Changing a minibinder against a DUF3168 domain-containing protein

The target, a DUF3168 domain-containing protein: MELPLRAALIAWLAADPVLASGLNAVVEEAPSSTSLPWLAIASSASTDWSCKTAPGREVRVALELHCRGDRPDTAADLVAAIEARVESLPRTQGPLQVAAIQFLRARAEQRGESRRAILLEYRFRLMAA

The starting 63-residue minibinder: GETGEAFDITYDAETNTVELSYGDESVVVPASDREALRVEARRLAPEALPDAELLLEQAIRRQ

The two are predicted to dock like this:
Amino acid sequence: MELPLRAALIAWLAADPVLASGLNAVVEEAPSSTSLPWLAIASSASTDWSCKTAPGREVRVALELHCRGDRPDTAADLVAAIEARVESLPRTQGPLQVAAIQFLRARAEQRGESRRAILLEYRFRLMAA
Amino acid sequence: GETGEAFDITYDAETNTVELSYGDESVVVPASDREALRVEARRLAPEALPDAELLLEQAIRRQ
């Protein structure tokens, strides 16, 4: 369930008009030579979340936005767009049903050379459709 | 200098609380208390205030 969720989430984020125009990449793995800003999956993990009648997984996905450190208003706009897009992920994803999406945590740090890294982590509860 | 410190928020849906952390210090605030969230974020991370303000919209939106 983790791999198809990751692919669906990235495709959904990449299709958002605000993110498509505001980001140079929306990818599953951090790019090596893409201009700022860009969005990637920093990490993901899954655990069992089965109920009595159906198999299920709980998947945590940490998204990482890299942007210029001197543009906090632009970073805030991008974060808001990412948030809204994640929370609007269609609940039917092929053979998967997304039962819940829950914000878990966020982190912001400056990484030298005027770079800002924003981590956004969500928990998805998935069941077979 | 060492400005690589991260401002971190963690939401607990069961208690509806937010843990704010910066460096070695953290504080737990009710997610519904917007003024306390702002006050504690400014106290914890005065040198990273733009990052703190950016992330507080996450915590406040959970209302």

The site combines a target strand, roughly Q102 to G112, with a helix face running from P72 to E87. Binder strand 1 pairs with the target strand through backbone hydrogen bonds, while binder helix 2 lies across both elements. The surface mixes hydrophobic residues (V79, F103, I118) with arginines (R105, R107, R116) and glutamates (E83, E87). Every residue numbered above 63 here is the target's, and the others are the binder's. All structures and effects on binding are computer predictions, not measurements. Each mutant is compared with the parent sequence, meaning the best design so far.

Mutant 1 is D8F+T10Y+D51A+R62L. On strand 1, D8 forms salt bridges with R105 and R107, and T10 touches R105. On helix 2, D51 pairs with R116 and R62 with E87. Predicted binding is reduced. F8 and Y10 lie against R107, A51 only grazes R116, and L62 meets E83 and F103 in a shifted pose. The lost salt bridges are a plausible cause, though no single change can be blamed.

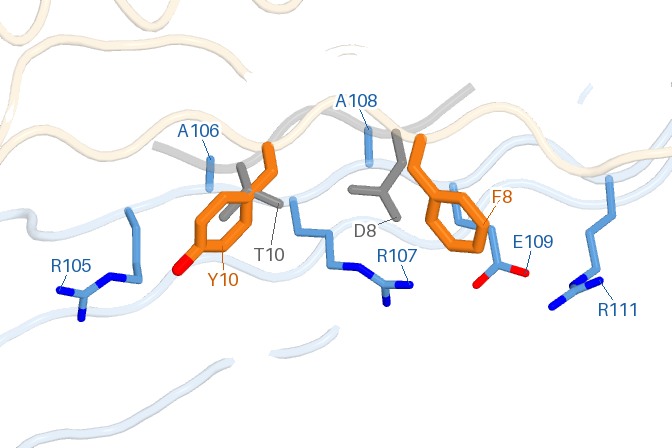
D8F+T10Y near target R105, R107 and E109, with the old binder overlaid on the new pose, old side chains in gray, new ones in orange and target residues in blue. Each close-up shows one of several predicted models, with close polar atoms joined by dashes; the text counts only contacts that most of the models share.

Mutant 2 is Q58R, on helix 2, where the glutamine hydrogen bonds to E83 and touches F103. It scores above the parent sequence and replaces it. R58 keeps both neighbors, reaches V79 and forms a salt bridge with E83. Arginine probably suits this spot because its long stem covers nonpolar surface while its tip meets the acid.

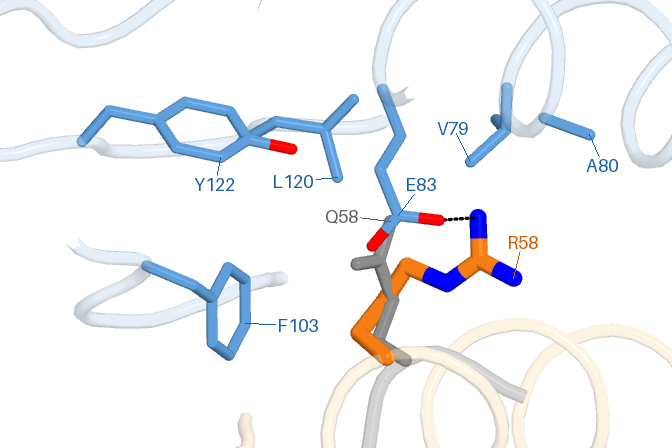
Q58R with target V79, A80, E83 and F103.

Mutant 3 is I9L+A59F. I9, on strand 1, touches F103 and A106, while A59, on helix 2, has no stable contact. Predicted affinity increases greatly, and both changes are kept. L9 retains the backbone bond to A106, and both L9 and F59 rest against F103. Fuller burial of that aromatic ring is the likely benefit, but the two changes are not tested separately.

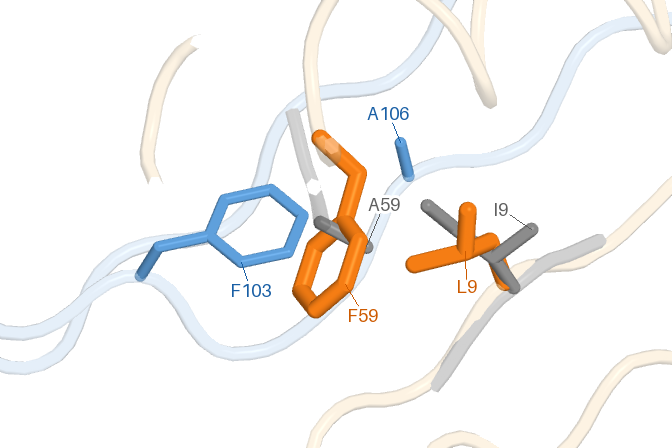
I9L+A59F with target F103 and A106.

Mutant 4 is E2D+T10F. E2, in the N-terminal loop, brushes R111, and T10 sits against R105. Predicted binding is essentially unchanged, so the parent sequence stays. D2 just reaches Q110 and F10 still sits against R105, suggesting the ring adds little.

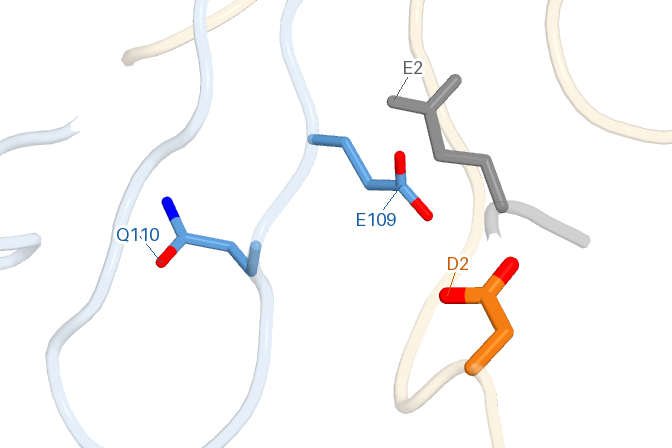
E2D near target E109 and Q110, with the old binder overlaid on the new pose.

Mutant 5 is F7Y+D51P+R58K+F59N. F7, on strand 1, pairs with the A108 backbone, and D51 contacts A108, Q110 and R116. R58 now touches A80, and F59 covers F103. By the model, this mutant is far less likely to bind. Y7 keeps its backbone bond, but the pose moves: P51 meets P72, K58 has no lasting contact, and N59 hydrogen bonds to E83. Losing both aromatic packing and the R116 salt bridge may explain the drop.

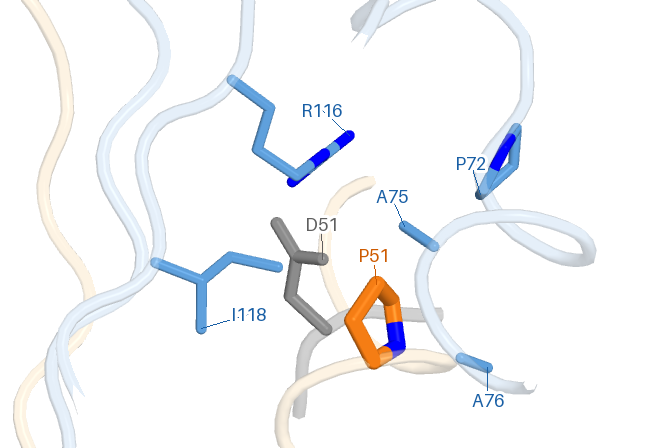
D51P near target P72, A75 and R116, with the old binder overlaid on the new pose.

Mutant 6 is L9T+R62P. Both old residues touch F103, and R62 pairs with E83 in this parent sequence. Predicted affinity decreases. T9 hydrogen bonds to the A106 backbone but leaves F103, and P62 makes no stable contact. The ring probably needs that cover, and proline may also disturb the helix end.

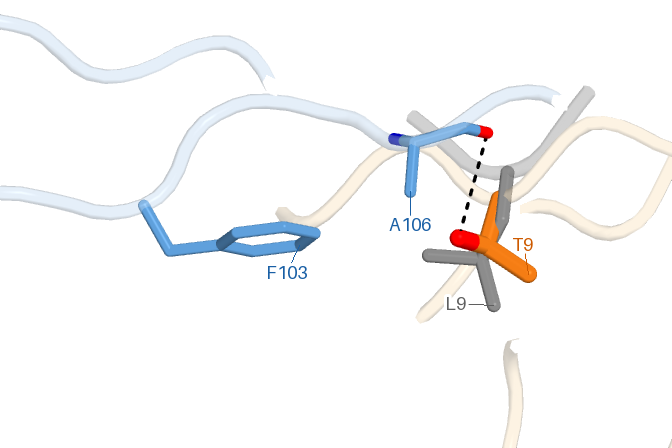
L9T with target F103 and A106.

Mutant 7 is A6G+F7D+R58Q+R62H. Loop residue A6 touches R107 and E109, F7 pairs with A108, R58 meets A80, and R62 contacts E83 and F103. It scores far below the parent sequence. Q58 hydrogen bonds to E83, but G6 and H62 touch little or nothing. The strand pairing slips by two residues, putting D7 opposite Q110 and L9 opposite A108, away from F103. This changed register probably contributes.

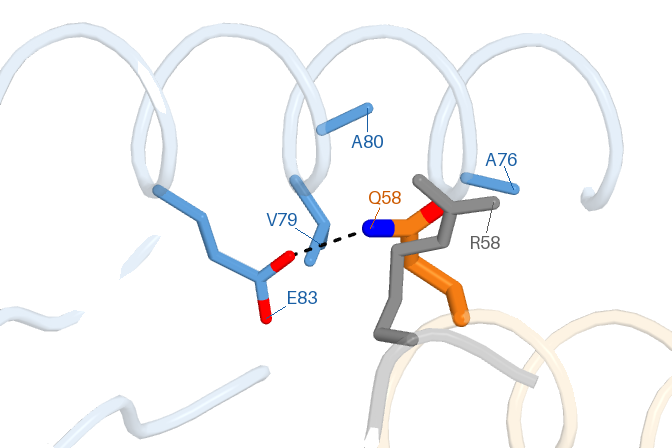
R58Q with target A76, V79, A80 and E83.

Mutant 8 is T3H+A13P+P50D+D51N. In the loops, T3 has no regular partner and A13 grazes Q102. On helix 2, P50 brushes R116, which forms a salt bridge with D51. Predicted binding is improved, and all four changes carry forward. H3 rests on R111, P13 rests on Q102, and G4 gains a backbone bond to Q110. D50 takes over the salt bridge while N51 hydrogen bonds to R116. The gain could come from the loop contacts, the shared hold on R116, or both.

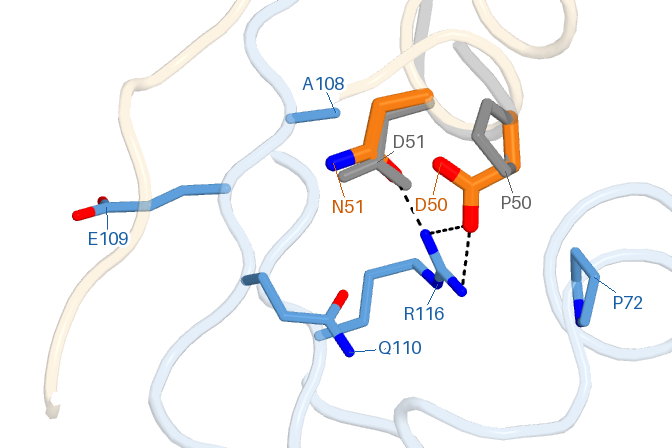
P50D+D51N with target P72, A108, Q110 and R116.

Mutant 9 is G4R+D50P, at the residues that bond to the Q110 backbone and pair with R116. It scores about level with the parent sequence and is not kept. R4 skims E109 and G112, and P50 touches P72. Neither old contact seems essential, although the changes could offset each other.

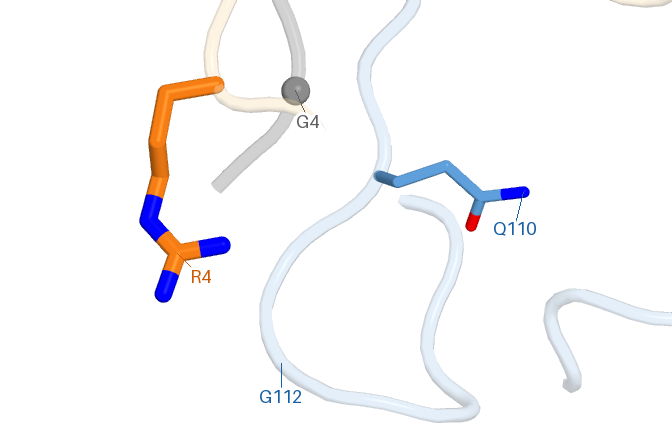
G4R with target Q110 and G112.

Mutant 10 is N16D+V39R, on strand 2 and helix 1, where neither residue consistently touches the target. Predicted affinity stays about the same, and the parent sequence stands. The new side chains also remain off the interface, which is probably why.

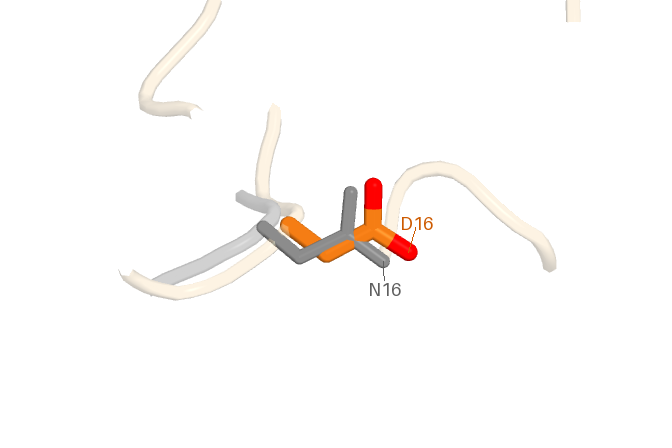
N16D, with no target residue close enough to draw.

Mutant 11 is E5T, at a loop residue that lightly touches A108. By the model it is about as likely to bind, and it is not adopted. T5 only skims A108 and E109, so there seems little to gain or lose.

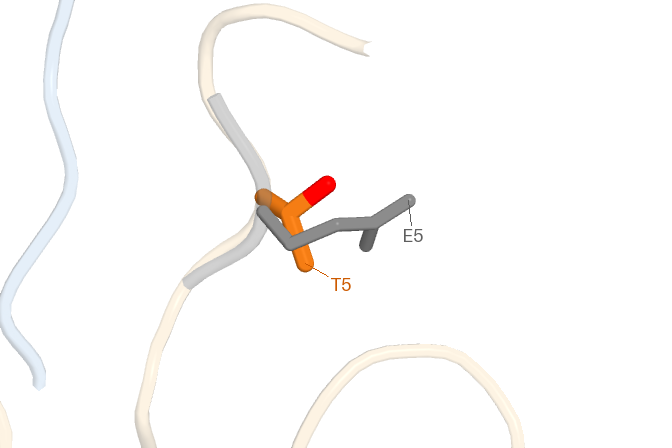
E5T, with no target residue within drawing range.

Mutant 12 is F7W, where phenylalanine pairs with A108 through its backbone. Predicted binding is reduced. W7 makes the same bond, so the contacts do not explain the result.

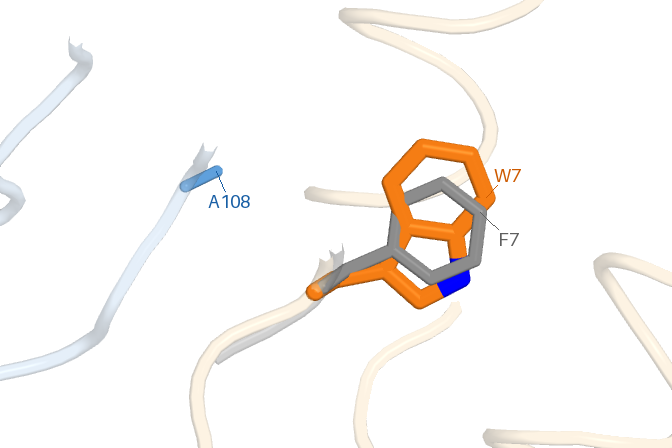
F7W with target A108.

Mutant 13 is A6P+E14D, both in loops. A6 lies against R107 and E109, while E14 has no stable contact. Predicted binding is about unchanged, and neither change is kept. P6 touches the same pair, D14 stays clear, and T10 regains a contact with R105, apparently without benefit.

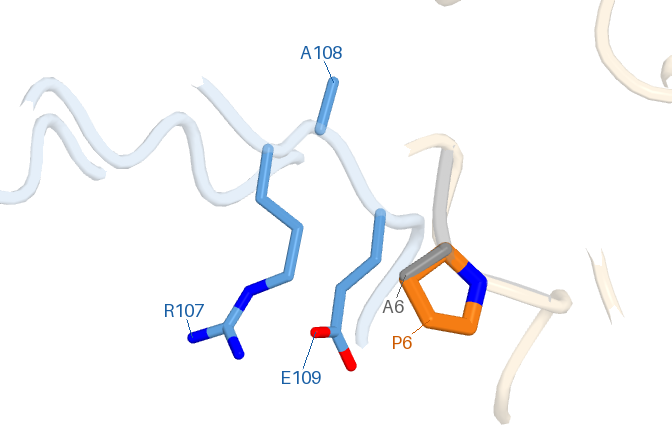
A6P with target R107, A108 and E109.

Mutant 14 is D8L+L9I+L55D+R58A. D8 pairs with R105, L9 touches F103, L55 on helix 2 covers A106 to A108, and R58 contacts A80 and E83. Predicted affinity decreases sharply. The pose shifts, with L8 on E109, I9 pairing with A108 and A58 on A76. D55 forms a salt bridge with R116, which D50 loses. A charge probably suits the small alanine patch poorly, but the lost salt bridges at 8 and 58 may matter too.

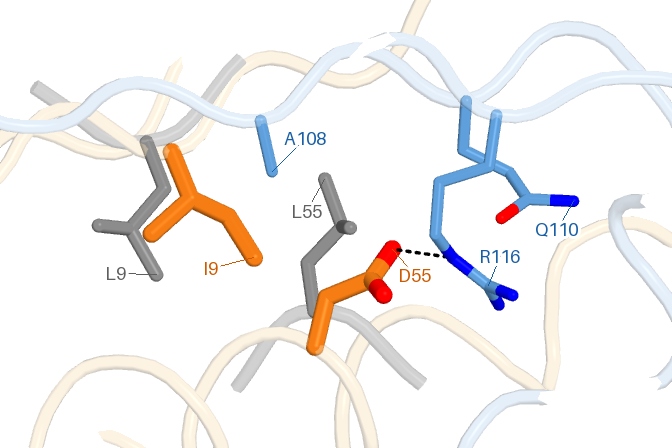
L55D+L9I near target A108, Q110 and R116, with the old binder overlaid on the new pose.

Mutant 15 is E5T+D8E. E5 grazes A108, and D8 pairs with R105. It scores roughly even with the parent sequence, which stays. T5 remains peripheral, while E8 keeps the salt bridge and touches R107. Either acid appears to serve.

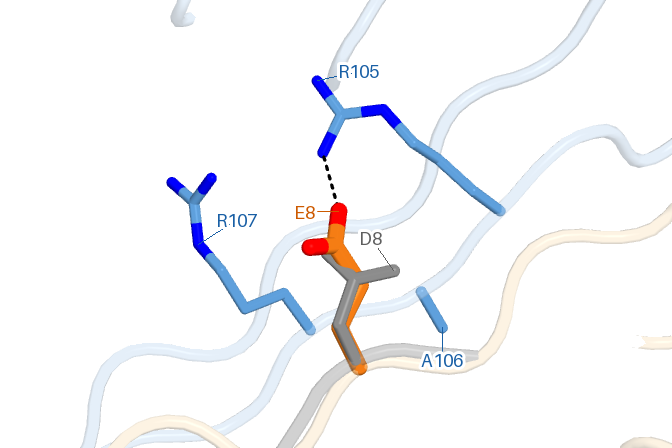
D8E with target R105, A106 and R107.

Mutant 16 is A6P alone, at the alanine touching R107 and E109. Predicted affinity hardly moves, and the change is left out. P6 keeps both contacts, suggesting that this loop position tolerates proline's restricted backbone.

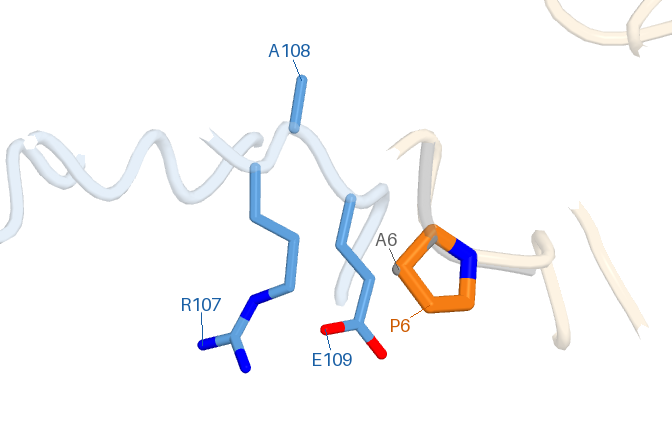
A6P beside target R107, A108 and E109.

The best design overall is mutant 8, carrying T3H+I9L+A13P+P50D+D51N+Q58R+A59F. It scores far above the start, and its interface is predicted with confidence.

Its sequence: GEHGEAFDLTYDPETNTVELSYGDESVVVPASDREALRVEARRLAPEALDNAELLLERFIRRQ

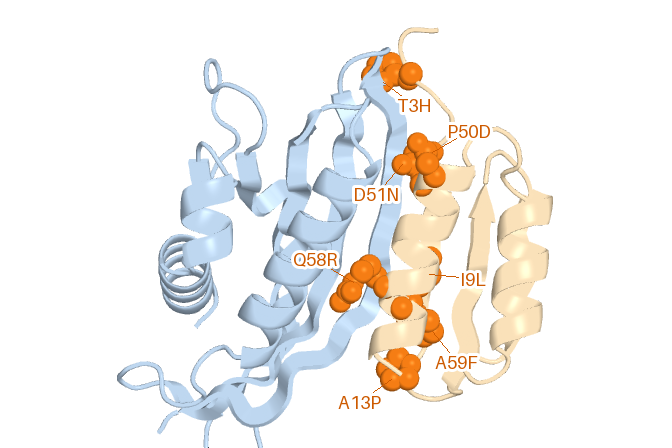
The whole final complex, with the target in pale blue, the binder in pale orange and side chains that differ from the start as orange spheres.

The predictions favor a binder strand held in register, with positions 7, 9 and 11 pairing with target A108, A106 and L104. They favor hydrophobic and aromatic cover around target F103, supplied by L9, Y11 and F59 with help from R62. In the best design, L54 fills the patch around V79 and I118, and L55 covers A106 to A108. Around that core, the favored side chains complement the target's charges: an acid at 8 for R105, an acid at 50 or 51 for R116 (though one mutant does about as well without), and arginines at 58 and 62 for E83 and E87.

The loops and the positions away from the site tolerate several changes. Tryptophan at 7 is disfavored on its own. The other warnings come from combined changes and are less certain: avoid polar residues at 9, 55 and 59, proline at 51 or 62, removing several salt bridges together, and combinations that slide the strand out of register.